The surface that this minibinder covers on wheat alpha-amylase inhibitor 0.28 is built around a helical stretch bearing valine, leucine and small polar side chains, with charged residues and loops at its edges. The binder, 86 residues long, lays its second and third helices across it.

Target sequence: SGPWSWCNPATGYKVSALTGCRAMVKLQCVGSQVPEAVLRDCCQQLADINNEWCRCGDLSSMLRSVYQELGVREGKEVLPGCRKEVMKLTAASVPEVCKVPIPNPSGDRAGVCYGDWAAYPDV

Starting design: NNSMTLEELERIVRSMPLEPDLKQMAIDIIKFMMNVAKNVAPSRRNRFYKAMLRQLILSLRKDGPDDKAAAELIKIIQKMIKDMPD

The predicted pose of the binder on its target:
Amino acid sequence: SGPWSWCNPATGYKVSALTGCRAMVKLQCVGSQVPEAVLRDCCQQLADINNEWCRCGDLSSMLRSVYQELGVREGKEVLPGCRKEVMKLTAASVPEVCKVPIPNPSGDRAGVCYGDWAAYPDV
Amino acid sequence: NNSMTLEELERIVRSMPLEPDLKQMAIDIIKFMMNVAKNVAPSRRNRFYKAMLRQLILSLRKDGPDDKAAAELIKIIQKMIKDMPD
């Protein structure tokens, strides 16, 4: 519905793999230091998504693929020491950490996807 | 000055009679917020905190819908968001 429908692969939109962001969220969630090159790659990949309305959707797709790869087993951890709620917040914070703009219809300029957008995956 | 700090919020959460797993989730999220804020420009930090606090509320509602202490915590967080300048 609305502008978010433009980011649907069924309409020909090519979802970014965001491979740098995928690496970053895994590292940050377990408390590891994120190498500067990984952060830089993530931020560039996010900025390369020309349609700002698609940035949070592509992050959501990346997060879903991380959950599918790692699974949420017994308990609530996606990785040892990494609960699913923290991984979601790590992904949601990427636009703000990268200083890459996303739409902000609520007037909030935090650059956080999860708070402004209902499409983030649940496990 | 009217705003509670995240350190104060963590202390309040630790003192509340929340279900143990729910309490640990809230503490983990609050600690995450304090750590990530180091990567957020000072002029943008309050808006970031508000966005993250809204996410904490959503998590509390999802995982602790019947927890009375969680309902109290949500009210405290809502006031914190209201009092925090942009």

All structures and effects on binding described here are computed, so they are plausible estimates rather than measurements.

## Step 1: A51V, Q55M, D63K

The predicted effect of A51V, Q55M and D63K, all in the third helix, is stronger binding. Val51 keeps alanine's contact with target Val112 and adds Arg109 and Tyr114, while Met55, like the glutamine before it, rests against target Leu89 and Tyr114. D63K removes a negative charge beside target Glu85, though the lysine lies near Arg83. Fuller packing or relief of repulsion could explain the gain, and all three changes enter the working design.

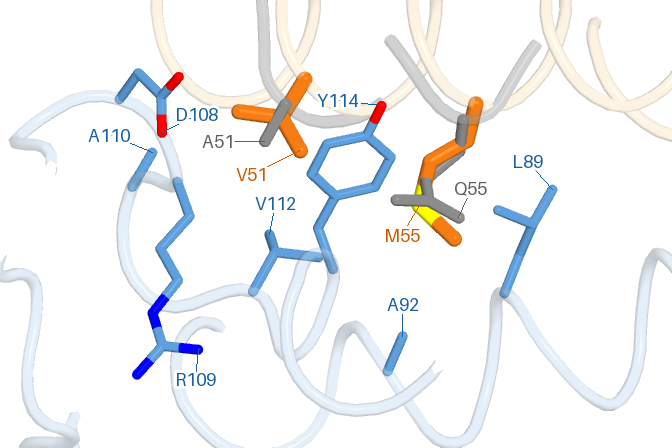
A51V and Q55M near target Leu89, Arg109, Val112 and Tyr114, with old side chains gray, new ones orange and target residues blue. Dashes in these pictures mark polar contacts in a single prediction; the text goes by what most predictions agree on, which may be fewer bonds.

## Step 2: D28W, N39Y, M52L

What D28W, N39Y and M52L do to predicted binding is weaken it greatly. In the second helix, Trp28 still meets target Arg83 but lacks aspartate's complementary charge, while Tyr39 adds contacts with target Gln33 and Leu39. Leu52 gives up methionine's packing against target Leu89 and Val112. The cost cannot be assigned to one change, and the set is dropped.

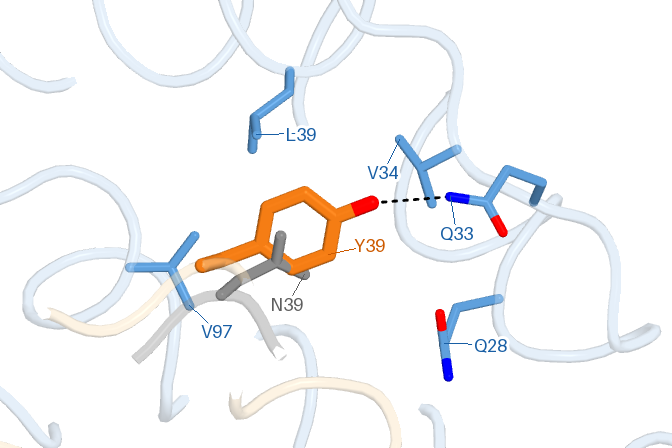
N39Y beside target Gln33, Leu39 and Val97.

## Step 3: N39Y, M52N, M55Q

The modelled grip of the N39Y, M52N, M55Q variant tightens. Where Asn39 met only target Val97, the larger Tyr39 also reaches Val34 and Leu39 and makes a backbone hydrogen bond with Lys99. Asn52 trades methionine's nonpolar contacts for packing and a hydrogen bond with target Tyr114, and the restored Gln55 keeps the same partners. All three carry forward, suggesting that Tyr39 alone does not explain the loss in step 2.

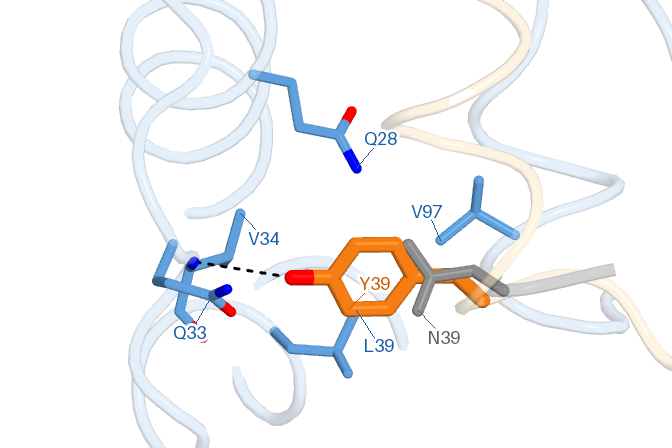
N39Y among target Val34, Leu39 and Val97.

## Step 4: F32W, N52Q, Q55M

Swapping in F32W, N52Q and Q55M is expected to leave an about equally good binder. In the second helix, Trp32 retains phenylalanine's contacts with target Val86, Leu89 and Thr90 and hydrogen-bonds to the last. Gln52 shifts its hydrogen bond from target Tyr114 to Ser93, and Met55 reaches target Trp117. Binder Tyr39 loses some contacts, perhaps offsetting these additions. The working design stands.

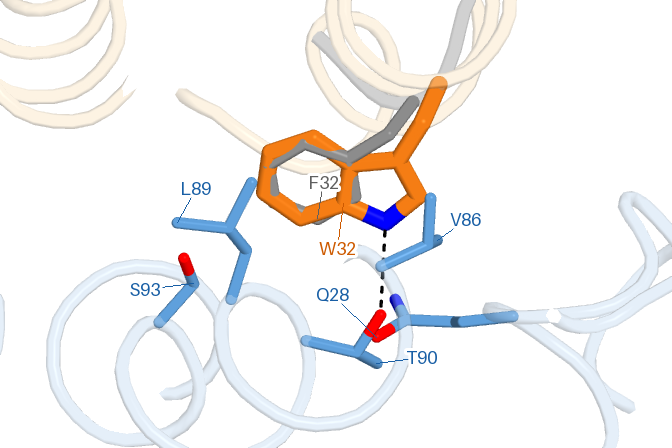
F32W against target Val86, Leu89, Thr90 and Ser93.

## Step 5: R47A

For R47A, the prediction is essentially no change from the working design. Arg47, in the third helix, only grazes target Ala110, and alanine settles against Arg109 instead. The long side chain appears dispensable here, but the change is not kept.

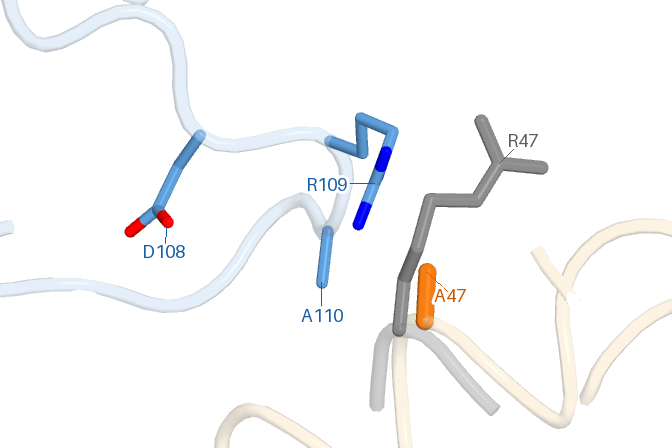
R47A near target Asp108, Arg109 and Ala110.

## Step 6: V40I

Predicted binding under V40I is preserved. In the loop between the binder's contacting helices, isoleucine extends valine's contact with target Glu96 to Val97. The extra carbon brings no evident benefit, and Val40 stays.

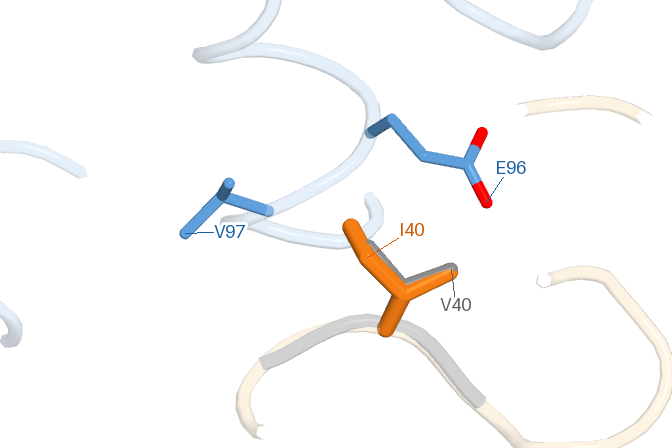
V40I beside target Glu96 and Val97.

## Step 7: R47A, S59M, D66H

With R47A, S59M and D66H, predicted binding gets neither stronger nor weaker. Ala47 lies against target Arg109 and Ala110, and Met59 against Glu85 and Leu89, where the old side chains hardly engaged. Binder loop position 66 makes no lasting contact either way. Binder Asp28 loses its salt bridge to target Arg83, possibly cancelling the new packing. None is retained.

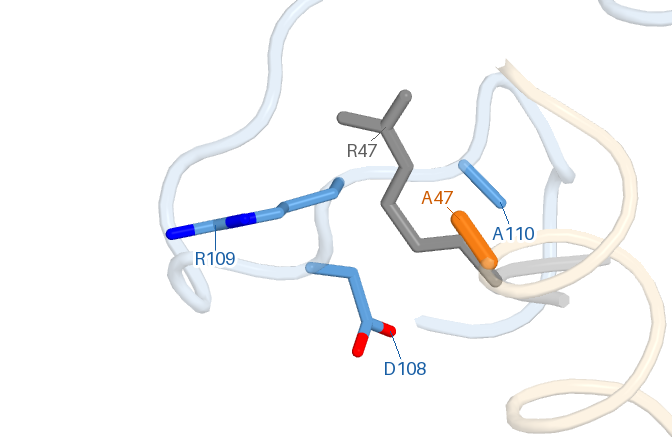
R47A alongside target Asp108, Arg109 and Ala110.

## Step 8: Q24W, R44K, K63H

What Q24W, R44K and K63H do to modelled binding is weaken it sharply. Trp24, like glutamine, merely brushes target Arg83. Lys44 loses arginine's packing and salt bridge with target Glu96, and His63 offers packing and a hydrogen bond where Lys63 by now forms a salt bridge with target Glu85. Poorer pairing with these glutamates is a plausible cause, although binder Asp21 and Asp28 also lose contacts with target Arg83. The set is discarded.

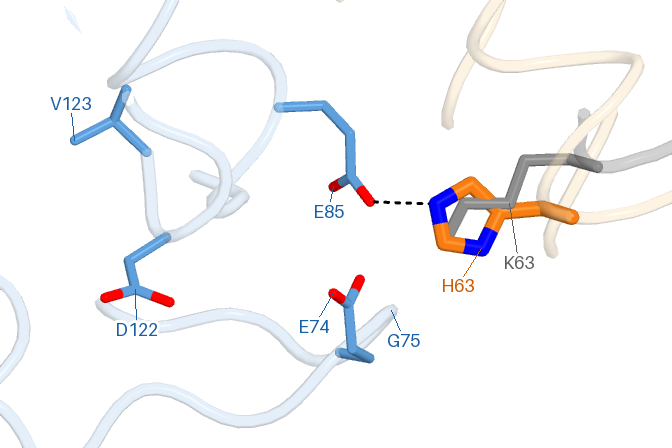
K63H near target Glu74 and Glu85.

## Step 9: V51A

The computed grip of the V51A variant neither tightens nor loosens. Alanine holds on to target Val112 but lets go of Tyr114, so valine's extra reach seems to matter little in this setting. Val51 remains.

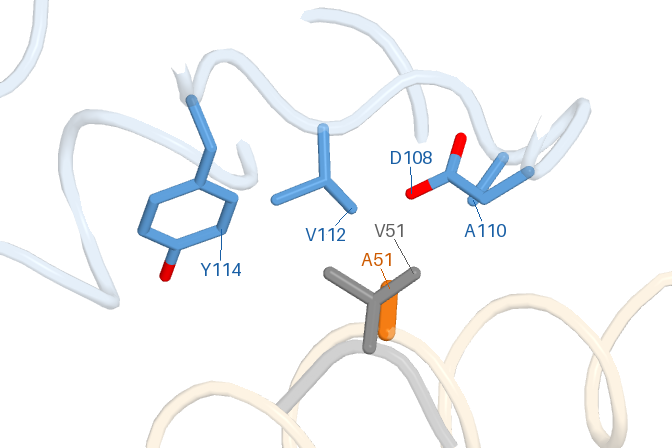
V51A beside target Val112 and Tyr114.

## Step 10: S59L

Swapping in S59L is predicted to give a slightly stronger binder. Serine, in the third helix, scarcely reaches target Glu85, whereas leucine rests against it. Binder Lys63 also closes on that glutamate and gains a salt bridge to target Glu74, though it nears the like-charged Lys84. Snugger packing around the charged pairs may account for the small gain, and Leu59 is kept.

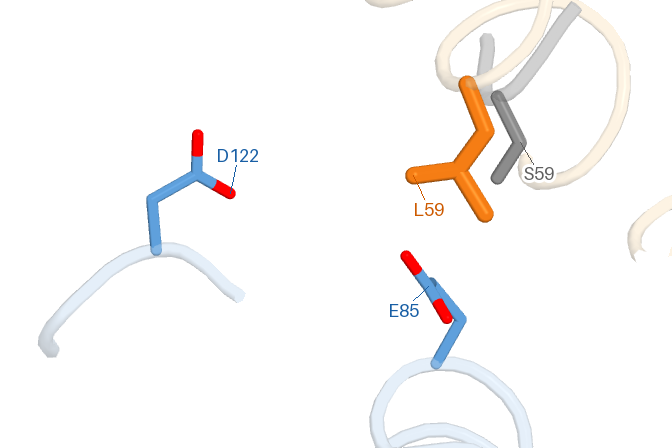
S59L near target Glu85 and Asp122.

## Step 11: R47A, V51A, I77L

For R47A, V51A and I77L, the computed result is level with the working design. Ala47 loses arginine's faint contacts, and Ala51 exchanges target Ala110 and Tyr114 for Arg109 while keeping Val112. Position 77, in the binder's fourth helix, has no steady partner on the target before or after. None carries forward.

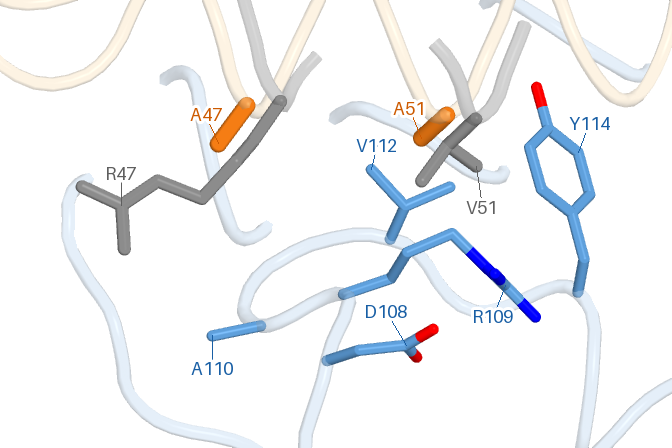
V51A and R47A near target Arg109, Ala110, Val112 and Tyr114.

## Step 12: V51A

Modelled binding under V51A, now in the presence of Leu59, is preserved. Alanine only skims target Ala110, Val112 and Tyr114, all of which valine contacts firmly. Binder Arg47 moves against target Arg109 and Ala110, perhaps compensating. The working design is unchanged.

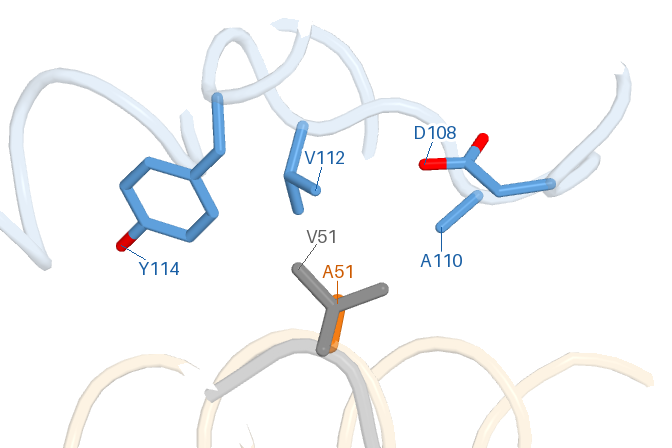
V51A facing target Ala110, Val112 and Tyr114.

## Step 13: V36S, F48Y, K63A

The predicted effect of V36S, F48Y and K63A is much weaker binding. Ser36, like valine, makes only glancing contact, and Tyr48 sits closer to target Ser93, Glu96 and Val112 than phenylalanine does. Ala63, however, forfeits the salt bridges to target Glu74 and Glu85. That loss is the readiest explanation, though the new hydroxyl groups may also be costly to bury. All three are dropped.

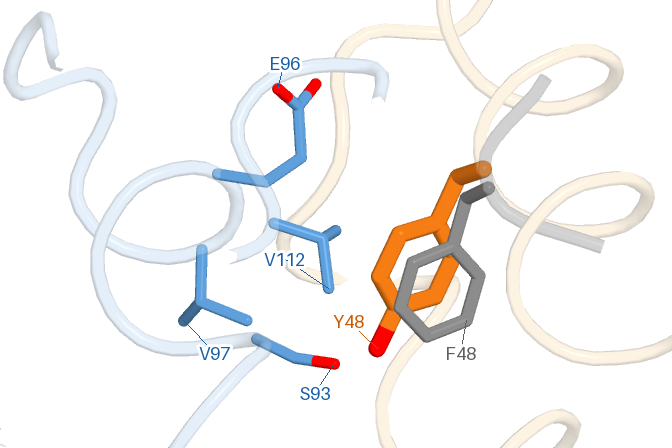
F48Y against target Ser93, Glu96 and Val112.

## Step 14: M25A

What M25A does to predicted binding is weaken it. Met25, in the second helix, spans target Arg83 and Glu85, whereas alanine reaches only the arginine. A long, flexible, nonpolar side chain probably suits the carbon stems of these charged residues. Met25 stays.

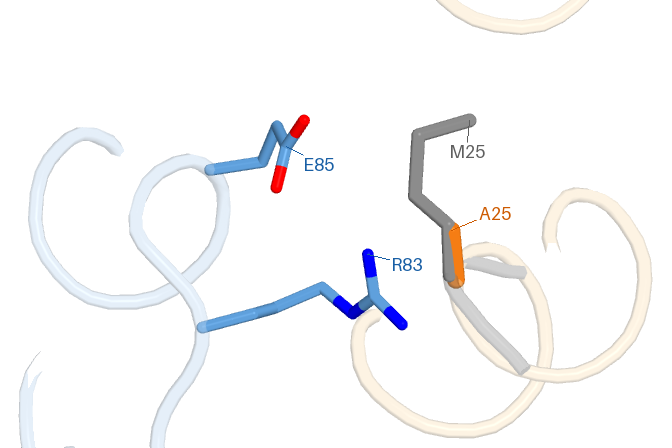
M25A beside target Arg83 and Glu85.

## Step 15: V40I, V51A, L59S

The expected grip of the V40I, V51A, L59S variant is about the same. Ile40 adds target Val97, Ala51 withdraws from the target's Val112 patch, and Ser59 loses leucine's hold on target Glu85. This fits a benefit from Leu59 that is only slight. The working design stands.

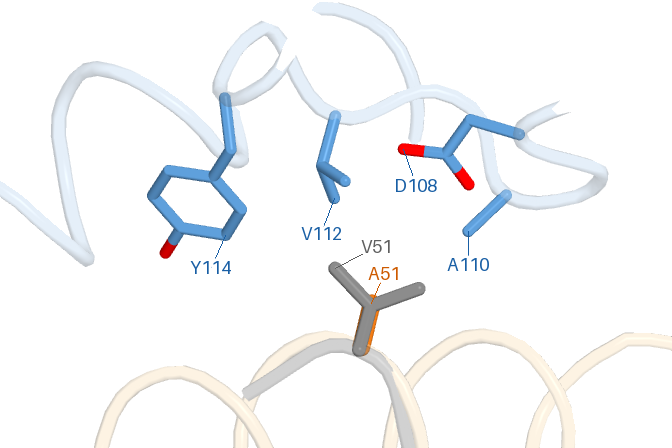
V51A near target Ala110, Val112 and Tyr114.

## Step 16: F32A

Swapping in F32A is predicted to leave a stronger binder. Phenylalanine covers target Val86, Leu89 and Thr90, while alanine touches only Val86, so the local contacts do not explain the gain. Binder Asp28 now meets target Gly81, and binder Ile29 shifts from target Leu89 to Glu85, suggesting that the helix settles differently without the ring. Ala32 is kept.

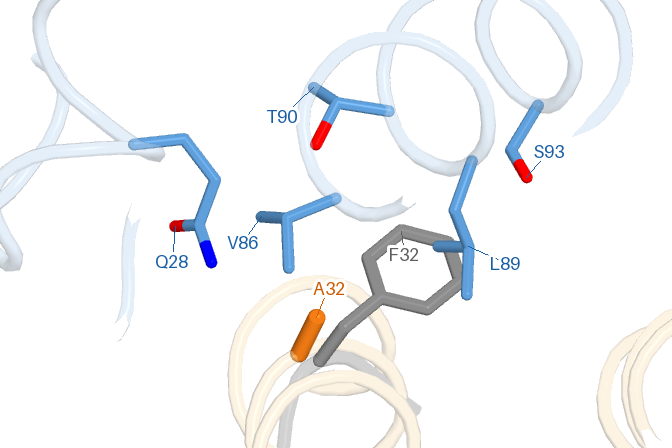
F32A facing target Val86, Leu89 and Thr90.

## The resulting design

The best design overall comes from step 16. It carries F32A, N39Y, A51V, M52N, S59L and D63K, and is predicted to bind far better than the start.

Final sequence: NNSMTLEELERIVRSMPLEPDLKQMAIDIIKAMMNVAKYVAPSRRNRFYKVNLRQLILLLRKKGPDDKAAAELIKIIQKMIKDMPD

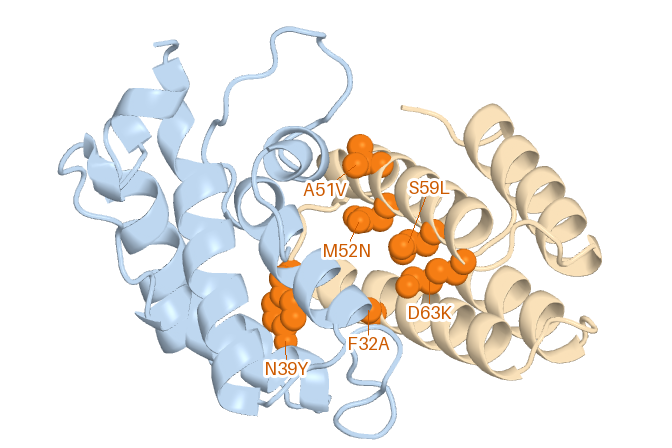
The whole final complex, with the target pale blue, the binder pale orange and side chains that differ from the start as orange spheres.

## What this target wants

The predictions favor positive side chains facing the target's glutamates: Lys63 for Glu74 and Glu85, and Arg44 for Glu96. Around target Arg83 and Glu85 they favor nonpolar reach from Met25 and, more modestly, Leu59, with binder Asp28 pairing with the arginine. At binder position 32, alanine is preferred to phenylalanine. Aromatic Tyr39 against target Val34 and Val97, and polar Asn52 bonded to target Tyr114, are supported only as part of a group, as is Lys63.

The predictions argue against trimming Met25 and, less directly, against replacing binder Asp28, Arg44 or Lys63, since each large loss involves one of them among other changes. Binder positions 40, 47, 51 and 55 appear to tolerate the alternatives tried, and added contact there is no reliable sign of tighter predicted binding.